The target is a DUF302 domain-containing protein from Bacillaceae.

Target sequence: MTFDYTVSSDKPIETLLTDLEASLKDIQFGVLWPFNVKETLQNKGQDFDQDYYIYEVCNPPLAKKLLDRSNLAGAFLPCKLVIYESGDKRYITLPKPTKQFTMLDDPEIHQLAEEIEVKLIDALHKTV

Starting binder, the first parent: GEEMEEFKRLLREALERNDGEPEFFVLALMILVLRYRFPGEEWLEAVAELVKEFGIDVDELREILEKYIKDKKLIEKIIKAAEEAQ

Folding the sequences together gives this model.
Amino acid sequence: MTFDYTVSSDKPIETLLTDLEASLKDIQFGVLWPFNVKETLQNKGQDFDQDYYIYEVCNPPLAKKLLDRSNLAGAFLPCKLVIYESGDKRYITLPKPTKQFTMLDDPEIHQLAEEIEVKLIDALHKTV
Amino acid sequence: GEEMEEFKRLLREALERNDGEPEFFVLALMILVLRYRFPGEEWLEAVAELVKEFGIDVDELREILEKYIKDKKLIEKIIKAAEEAQ
């Protein structure tokens, strides 16, 4: 239906991010890079006061399985999580691997995408 | 330049956030080399410095590089740089 899976939280941003990293570690996903959009845009002279992060995350064995099937799988790696403030709540959005990888015509890749998505969704629910 | 320093910072961060596990280092390296597309090979020295700094075993690094990178000539350049930095 939509390309995203989004959860909400009442947690303060710093607690939410800490809990997210812990939940990802439990499923063998590492955060490669937390991109702080607010700081980056402000450092570039733009007015932007919204807490907004983009985390790039990876599970190496699952990434390898995808790349073994197709070099083009790299176009959708690493997986991204978007964490942002809106109103009184914070949200974590997962662009669904099952939507992204439909562009590759390989049933094994689709199965791997489902496995990744289930793991990440579980981690999101444990985080919020 | 500025791009090389950011490359080094990002590669270091990926490794530090993941307890020094070499698989995350190699995956981050693959991503960053594709993103920055440096025209020369000066990034090899940055990689070698981090391998030494974090005590990544060169034989283990070779095994992981071979798992994720298909370009054997590139693997040999990375390993040679890491060996020379020891």
């Amino acid at each position: 239906m939509t390309f995203d899976y989004t959860v909400s939280s009442d947690k303060p941003i710093e607690t939410l991010l800490t809990d997210l990293e812990a939940s990802l570690k439990d499923i063998q996903f590492g955060v490669l890079w937390p991109f702080n959009v607010k700081e980056t845009l402000q450092n570039k002279g733009q007015d932007f006061d919204q807490d907004y992060y983009i985390y790039e995350v990876c599970n190496p064995p699952l990434a390898k399985k995808l790349l073994d099937r197709s070099n083009l799988a790299g176009a959708f790696l690493p997986c991204k999580l978007v964490i942002y403030e809106s109103g009184d709540k914070r949200y974590i959005t997962l662009p669904k691997p099952t939507k992204q990888f439909t562009m590759l015509d390989d049933p094994e890749i689709h199965q791997l995408a489902e496995e990744i998505e289930v793991k990440l969704i579980d981690a999101l629910h444990k985080t919020v | 330049g500025e791009e090389m320093e950011e490359f080094k910072r990002l590669l270091r961060e990926a490794l530090e956030r993941n307890d020094g596990e070499p698989e995350f280092f190699v995956l981050a390296l693959m991503i960053l080399v594709l993103r920055y597309r440096f025209p020369g090979e000066e990034w090899l020295e940055a990689v070698a410095e981090l391998v030494k700094e974090f005590g990544i075993d060169v034989d283990e690094l070779r095994e992981i590089l071979e798992k994720y990178i298909k370009d054997k000539k590139l693997i040999e350049k990375i390993i040679k740089a890491a060996e020379e930095a020891q």

Nobody has made or tested any of these binders: the structures and the binding effects described here are all computed.

Problem: The first round makes three changes to the binder at once: p.Arg17Ile near the end of helix 1, p.Phe24Gln in helix 2 and p.Tyr68Asp in helix 4. What happens to predicted binding?

Solution: The triple variant is a far poorer predicted binder, so the parent stays. In the parent, the binder's Arg17 forms a salt bridge with the target's Glu21 and rests on Pro34, Phe24 covers Gly30, Leu32 and Pro60, and the side chain of Tyr68 hydrogen-bonds to the backbone of Pro60. The variant gets no reliable docked pose. Losing Arg17's positive charge and Phe24's aromatic ring probably both hurt, but the round cannot separate the three changes.

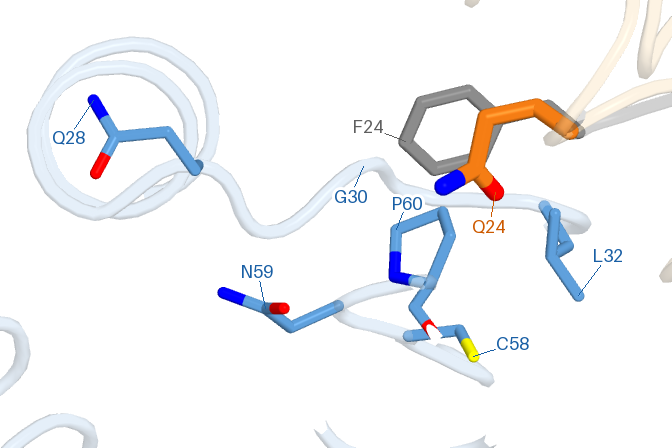
p.Phe24Gln laid onto the parent's pose, with the old side chain gray, the new one orange and the target's Gln28, Gly30, Leu32, Cys58, Asn59 and Pro60 blue. Each close-up shows one of several predicted models, with close polar atoms joined by dashes; some don't hold up in repeat predictions, and the text doesn't count them.

Problem: Next comes a single change in helix 1, p.Leu11Phe, which swaps one greasy side chain for a bulkier, aromatic one. Does the binder gain or lose?

Solution: It is expected to be a weaker binder, and the parent is kept. The binder's Leu11 makes only marginal contact with the target's Trp33, so there is little interface to lose directly. Still, the variant has no dependable pose. The larger ring may fit poorly where leucine sat, though the contacts do not show this.

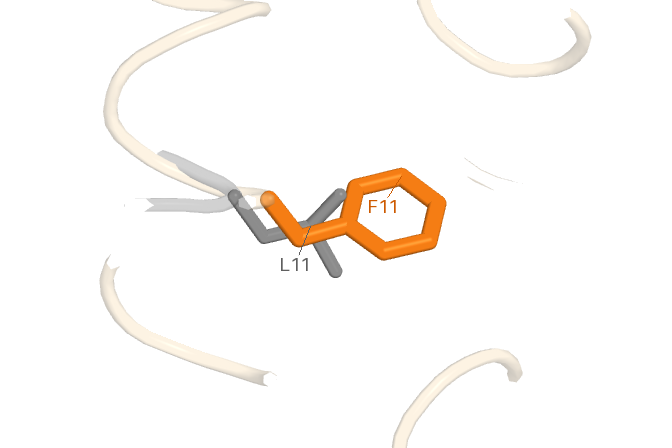
p.Leu11Phe, with no target residue close enough to be drawn.

Problem: Position 24 in helix 2 returns, this time alone: p.Phe24Gly. How much does one side chain matter here?

Solution: A great deal, according to the model: this is a far poorer predicted binder, and the parent stays. Phe24 lies against the target's Gly30, Leu32 and Pro60, and glycine has no side chain to replace it. No convincing pose remains. Because nothing else changes, the loss can be assigned to position 24, most likely to the missing nonpolar surface.

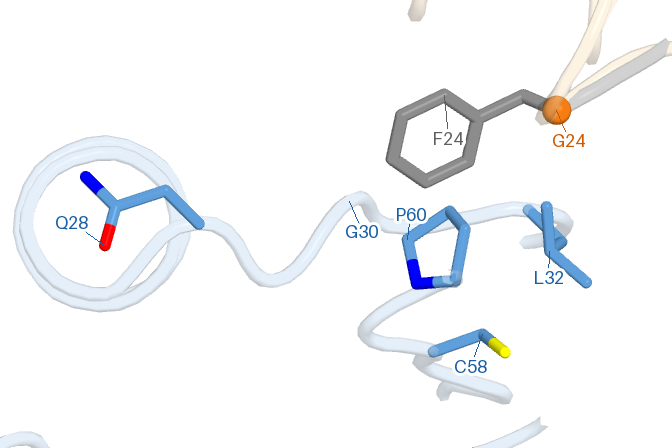
p.Phe24Gly laid onto the parent's pose, with the target's Gln28, Gly30, Leu32, Cys58 and Pro60.

Problem: Three changes arrive together: p.Asn18Phe in the loop after helix 1, with p.Phe24Tyr and p.Leu27Ala in helix 2. Is the result stronger or weaker?

Solution: The trio is a better predicted binder and becomes the parent. Tyr24 keeps Phe24's contacts with the target's Gly30, Leu32 and Pro60, and its side chain adds a hydrogen bond to the backbone of Gln28. Ala27 still touches Pro60. There are costs: position 18 loses its contacts with Gly30 and Val31, and the binder's Arg17 gives up its salt bridge with Glu21 while bonding to the backbone of Val31. A tyrosine can stay aromatic and also hydrogen-bond, which may help, but the gain belongs to the set.

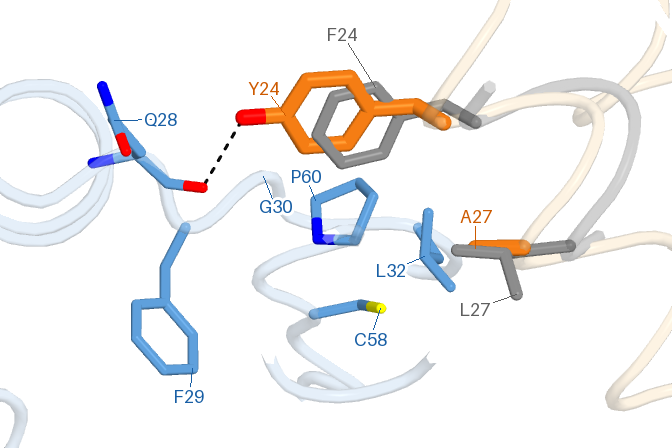
p.Phe24Tyr and p.Leu27Ala, with the target's Gln28, Phe29, Gly30, Leu32, Cys58 and Pro60.

Problem: On this new parent, p.Leu10Asn in helix 1 is combined with p.Ala28Asn and p.Arg35Ser in helix 2. What should we expect from three small polar side chains?

Solution: The model expects a much weaker binder, and the parent is unchanged. The binder's Leu10 and Ala28 both lie against the target's Trp33, Ala28 also reaches Leu32, and Arg35 forms a salt bridge with Glu56. The variant has no trustworthy pose. Asparagine is a poor match for a nonpolar surface, and serine carries no charge to pair with Glu56; how the damage divides among the three is unknown.

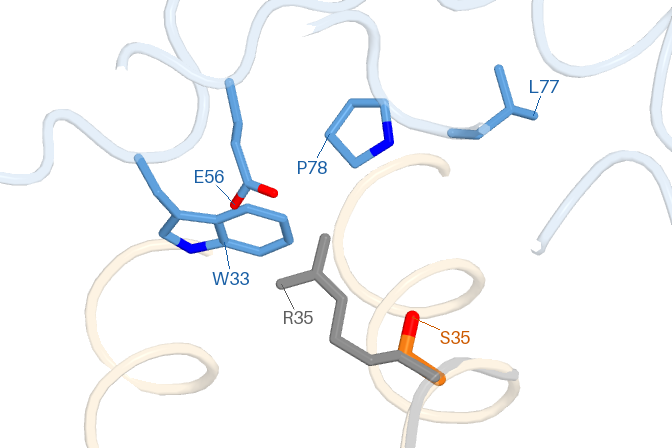
p.Arg35Ser laid onto the parent's pose, with the target's Trp33, Glu56, Leu77 and Pro78.

Problem: Two helix 2 positions now turn nonpolar together, p.Glu23Met and p.Arg35Phe. Would more grease improve the binder?

Solution: Not by this prediction, which makes it a far poorer binder; the parent carries on. The binder's Glu23 rests against the target's Pro60, and Arg35 pairs with Glu56. Phenylalanine cannot form that salt bridge, a likely part of the problem. With the pose lost and two changes made, neither can be singled out.

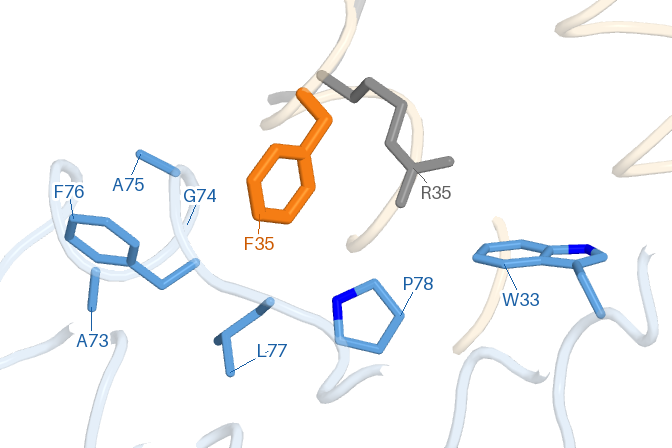
p.Arg35Phe laid onto the parent's pose, with the target's Trp33, Ala73, Gly74, Ala75, Phe76, Leu77 and Pro78.

Problem: A single change goes into the loop between helices 1 and 2: p.Asp19Pro. Can a residue with no steady hold on the target affect binding?

Solution: Here it does, and strongly: this is a far better predicted binder and the new parent. Neither Asp19 nor Pro19 keeps a steady target contact. The differences appear next door, where the binder's Arg17 regains its salt bridge with the target's Glu21 and its contact with Pro34, and Phe18 now reaches Lys25. Proline restricts the backbone, so it may hold the loop in a shape that favors its neighbors.

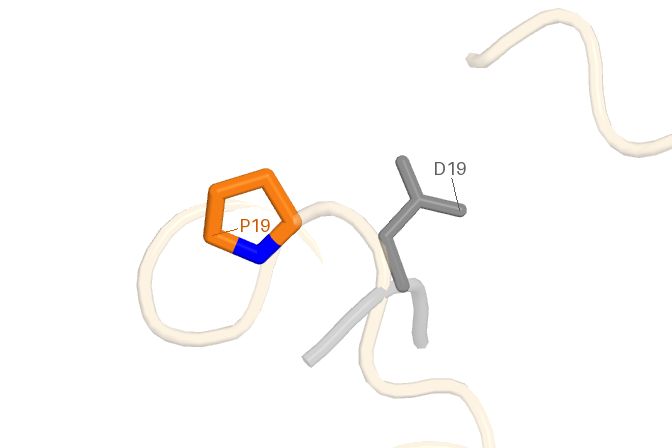
p.Asp19Pro, with the old binder laid onto the new pose and no target residue close enough to be drawn.

Problem: Two aromatic residues come in together: p.Arg17Phe in helix 1 and p.Ala28Tyr in helix 2. Do the extra rings help?

Solution: The pair is expected to be a much weaker binder, so the parent remains. The binder's Arg17 had a salt bridge with the target's Glu21, a side-chain hydrogen bond to the backbone of Val31 and contact with Pro34, while Ala28 sat against Trp33. No firm pose survives. Phenylalanine cannot replace arginine's charge, and tyrosine may be too large for alanine's place, but the two effects are not separated.

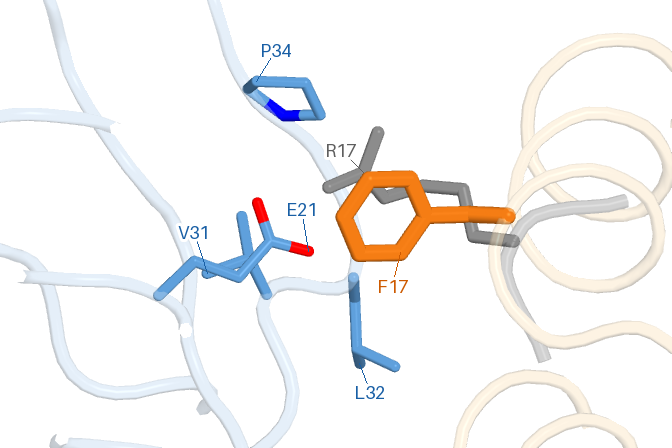
p.Arg17Phe laid onto the parent's pose, with the target's Glu21, Val31, Leu32 and Pro34.

Problem: Helix 2 now receives two larger side chains, p.Ala27Phe and p.Leu32Trp. Is there room for them?

Solution: Probably not: the double variant is a far poorer predicted binder, and the parent is retained. The binder's Ala27 touches the target's Pro60 and its Leu32 touches Trp33. Both replacements are nonpolar or nearly so, which makes added bulk the likelier trouble, yet the model gives no reliable pose in which to check it.

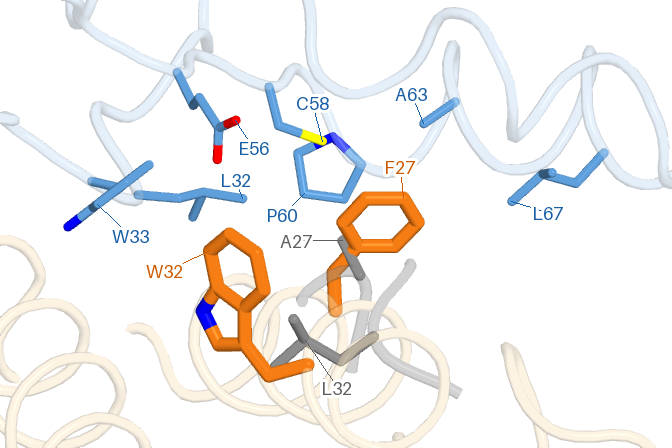
p.Ala27Phe and p.Leu32Trp, with the target's Leu32, Trp33, Glu56, Cys58, Pro60, Ala63 and Leu67.

Problem: A much gentler change follows in helix 2, p.Leu34Ile. Does moving a branch point matter?

Solution: Hardly: predicted binding is about the same, and the parent is kept. The binder's Leu34 touches the target's Leu67 and Asn71, while Ile34 touches Gly74 instead, and Phe18 loses its contact with Lys25. The two side chains are alike in size and greasiness, which fits the small effect.

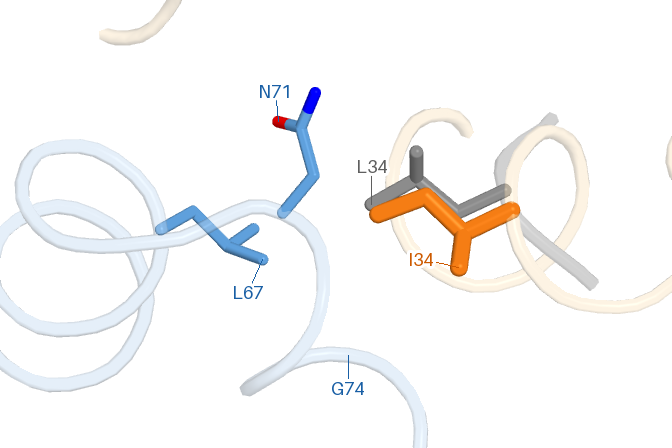
p.Leu34Ile, with the target's Leu67, Asn71 and Gly74.

Problem: Three scattered changes are made at once: p.Glu13Lys in helix 1, p.Tyr24Arg in helix 2 and p.Tyr68Ala in helix 4. How does the binder fare?

Solution: Badly; it is a far poorer predicted binder, and the parent stays. The binder's Glu13 lies on the target's Trp33. Tyr24 covers Lys25, Gly30, Leu32 and Pro60 and bonds to the backbone of Gln28, and Tyr68 covers Pro60, Pro61 and Lys64. The pose is lost. Arginine at 24 would put a positive charge near the target's Lys25, a plausible clash of like charges, though the other changes may contribute.

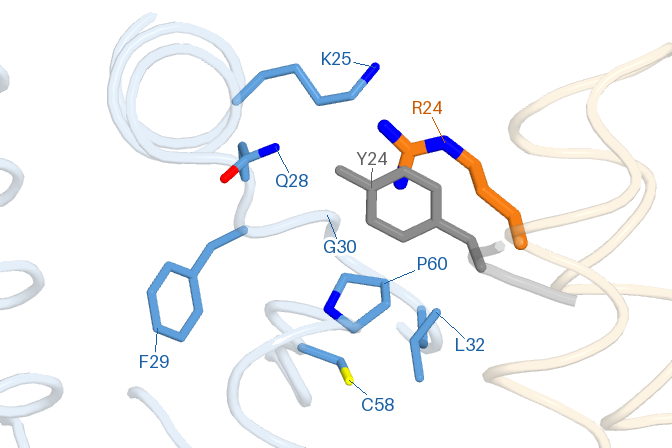
p.Tyr24Arg laid onto the parent's pose, with the target's Lys25, Gln28, Phe29, Gly30, Leu32, Cys58 and Pro60.

Problem: Position 13 in helix 1 gains a ring while loop position 18 loses one: p.Glu13Tyr with p.Phe18Val. Which way does the balance tip?

Solution: Toward a much weaker expected binder, leaving the parent in place. Tyr13 does add contacts, touching the target's Leu32 and Pro34 as well as Trp33. But Val18 holds none of the contacts Phe18 had with Lys25, Gly30, Val31 and Leu32, and the binder's Arg17 loses both Glu21 and Pro34. The smaller valine may simply not reach, though Tyr13 could also be at fault.

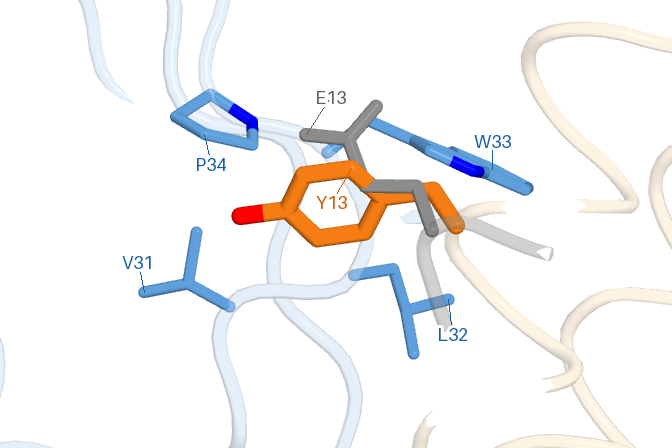
p.Glu13Tyr, with the target's Val31, Leu32, Trp33 and Pro34.

Problem: This round joins p.Glu23Gln and p.Tyr24Lys in helix 2 to p.Val47Leu in helix 3. Is the mixture tolerated?

Solution: No, the model calls it a far poorer binder, and the parent holds. The binder's Val47 has no steady target contact, Glu23 rests on the target's Pro60, and Tyr24 has the broad set of contacts already described. No sound pose is found. Lysine gives up the aromatic ring and sets a positive charge near the target's Lys25, a likely but unisolated cause.

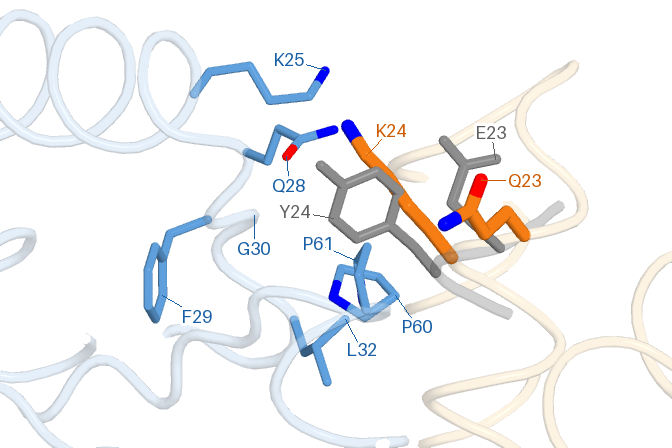
p.Glu23Gln and p.Tyr24Lys laid onto the parent's pose, with the target's Lys25, Gln28, Phe29, Gly30, Leu32, Pro60 and Pro61.

Problem: Position 23 in helix 2 is now changed alone, p.Glu23Leu. Would a greasy residue do better there?

Solution: It is a poorer predicted binder, so the parent stays. Leu23 still lies on the target's Pro60, just as Glu23 did. What disappears is elsewhere: the binder's Phe18 leaves Lys25 and Tyr68 leaves Pro61. Those small losses do not clearly explain the result, but the prediction does favor glutamate over leucine here.

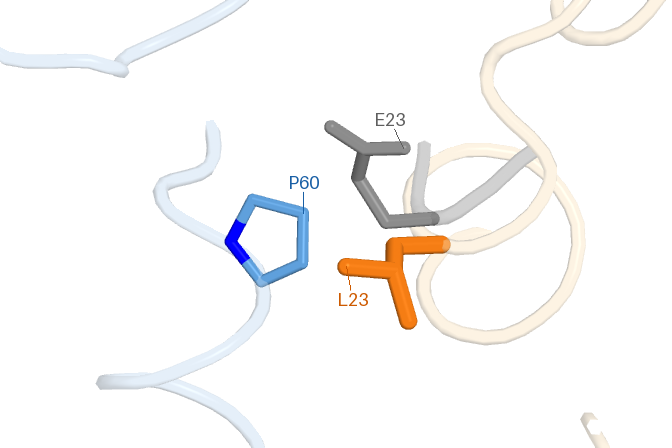
p.Glu23Leu, with the target's Pro60.

Problem: Near the start of helix 1, p.Met4Leu exchanges two nonpolar side chains. Does it register?

Solution: Barely, if at all; the two are about equal as predicted binders, and the parent is kept. Neither Met4 nor Leu4 has a steady target contact. The binder's Tyr68 loses its touch on the target's Pro61, with no appreciable effect. A like-for-like swap away from the interface would be expected to do little.

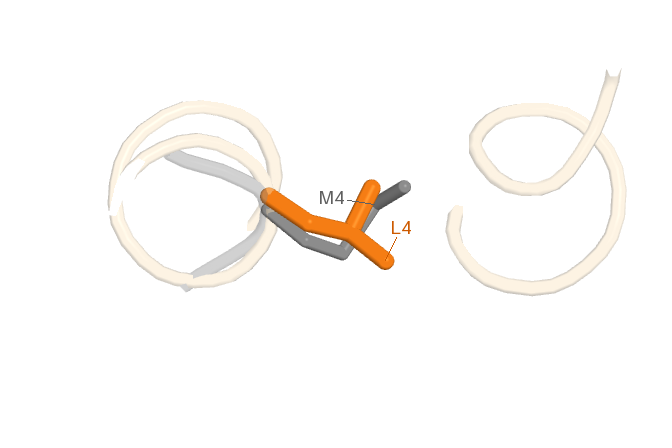
p.Met4Leu, with no target residue close enough to be drawn.

Problem: Two charged positions change together: p.Glu13Val in helix 1 and p.Lys67Glu in helix 4. Better or worse?

Solution: Better: the pair is expected to be a stronger binder and becomes the parent. Val13 keeps the contact with the target's Trp33, and Glu67, like Lys67, only grazes the target's Lys64. A few contacts vanish, including the binder's Ile31 on Trp33, so the count of contacts does not explain the gain. A nonpolar residue beside Trp33 and a negative charge near Lys64 are both sensible chemistry, but neither is tested alone.

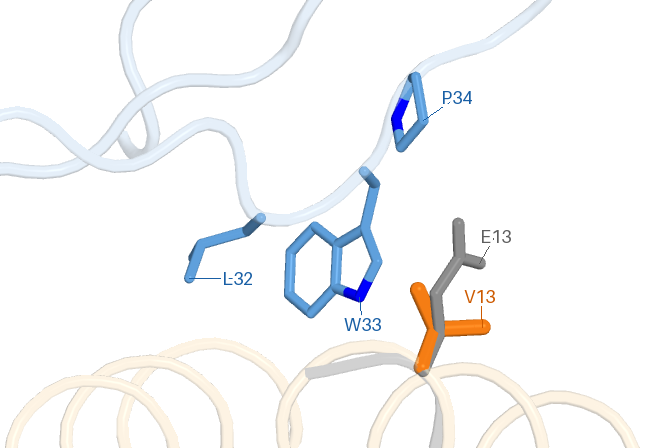
p.Glu13Val, with the target's Leu32, Trp33 and Pro34.

Problem: Two changes add or keep greasy surface: p.Ala14Ile in helix 1 and p.Tyr68Leu in helix 4. What does the model make of them?

Solution: It makes them a far poorer predicted binder, and the parent survives. Yet Ile14 touches the target's Leu32 and Trp33, more than Ala14 did, and Leu68 still covers Pro60 and Lys64. The binder's Met30 and Leu34 lose Leu67 and Asn71. These contacts do not account for so large a drop, nor show which change causes it.

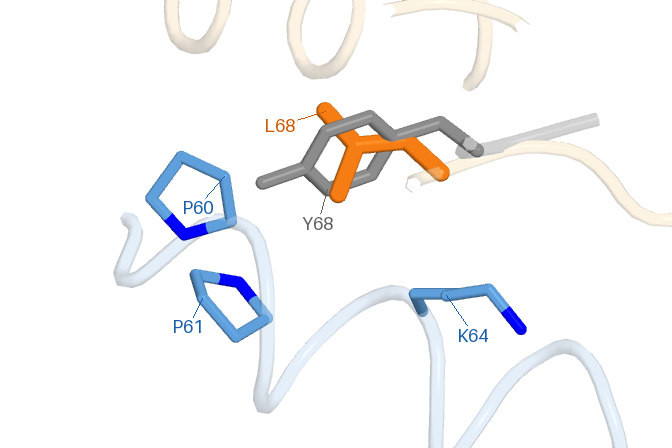
p.Tyr68Leu, with the target's Pro60, Pro61 and Lys64.

Problem: In the loop after helix 4, p.Ile69Ser replaces a nonpolar residue with a small polar one. Does it matter?

Solution: Yes, it is a poorer predicted binder, and the parent is retained. Neither Ile69 nor Ser69 has a steady target contact; the one listed loss is the binder's Met30 on the target's Leu67. Any effect is therefore probably indirect, and the contacts say little more.

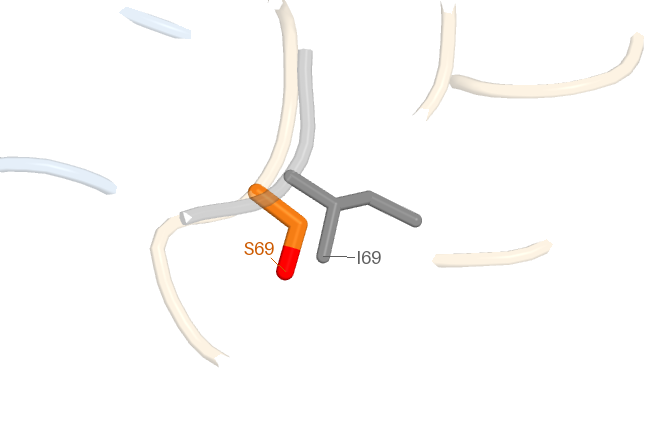
p.Ile69Ser, with no target residue close enough to be drawn.

Problem: Two loop residues between helices 1 and 2 change together, p.Phe18Thr and p.Glu21His. Can the loop do without its ring and its charge?

Solution: The pair is expected to be a weaker binder, so the parent is kept. The binder's Phe18 covered the target's Gly30, Val31 and Leu32, and its Glu21 formed a salt bridge with Lys25. Neither replacement holds a steady contact. Threonine offers less nonpolar surface and histidine lacks glutamate's negative charge, so both may contribute.

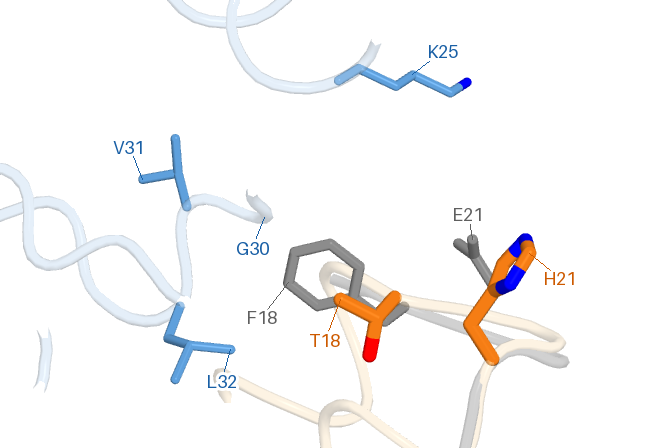
p.Phe18Thr and p.Glu21His, with the target's Lys25, Gly30, Val31 and Leu32.

The best predicted binder overall is the parent that came from p.Glu13Val with p.Lys67Glu. It also carries Phe18, Pro19, Tyr24 and Ala27, and is a far better predicted binder than the starting design.

Final binder: GEEMEEFKRLLRVALERFPGEPEYFVAALMILVLRYRFPGEEWLEAVAELVKEFGIDVDELREILEEYIKDKKLIEKIIKAAEEAQ

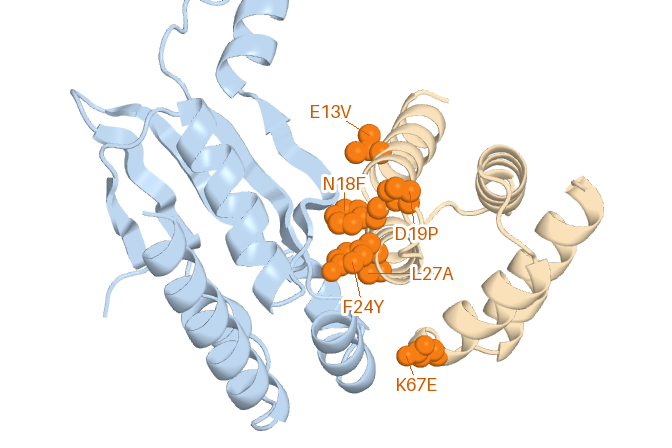
The whole final complex, with the target pale blue, the binder pale orange and the side chains that differ from the start shown as orange spheres.

What does this target want from a binder? The predictions favor an aromatic residue at position 24, against the target's Gly30, Leu32 and Pro60. Glycine alone is far poorer there, and variants including glutamine, arginine or lysine also fail. Tyrosine arrived in a favorable set.

At the edges, charge appears to matter. Arg17 faces the target's Glu21, Arg35 faces Glu56, and the binder's Glu21 faces Lys25. Every variant that removes one of these charges is predicted to be poorer, though always alongside other changes.

Around the target's Trp33, the predictions favor modest nonpolar residues: Leu10, Val13, Ala28 and Leu32. Polar or oversized replacements at these positions appear only in poorer combinations. Ala27, on Pro60, follows the same pattern with phenylalanine.

In the loop, Pro19 has the clearest support, as a large predicted gain from one change. Phe18 beside it seems worth keeping, since valine and threonine both lose its contacts, again in mixed rounds. Tyr68 is also best left alone: aspartate, alanine and leucine all appear in far poorer combinations. Glu23 is preferred to leucine in a direct comparison.

Finally, contact is not everything. Leu11 and Ile69 barely meet the target or miss it, yet changing either one alone weakens predicted binding, while Leu34 and Met4 accept a close relative with little effect.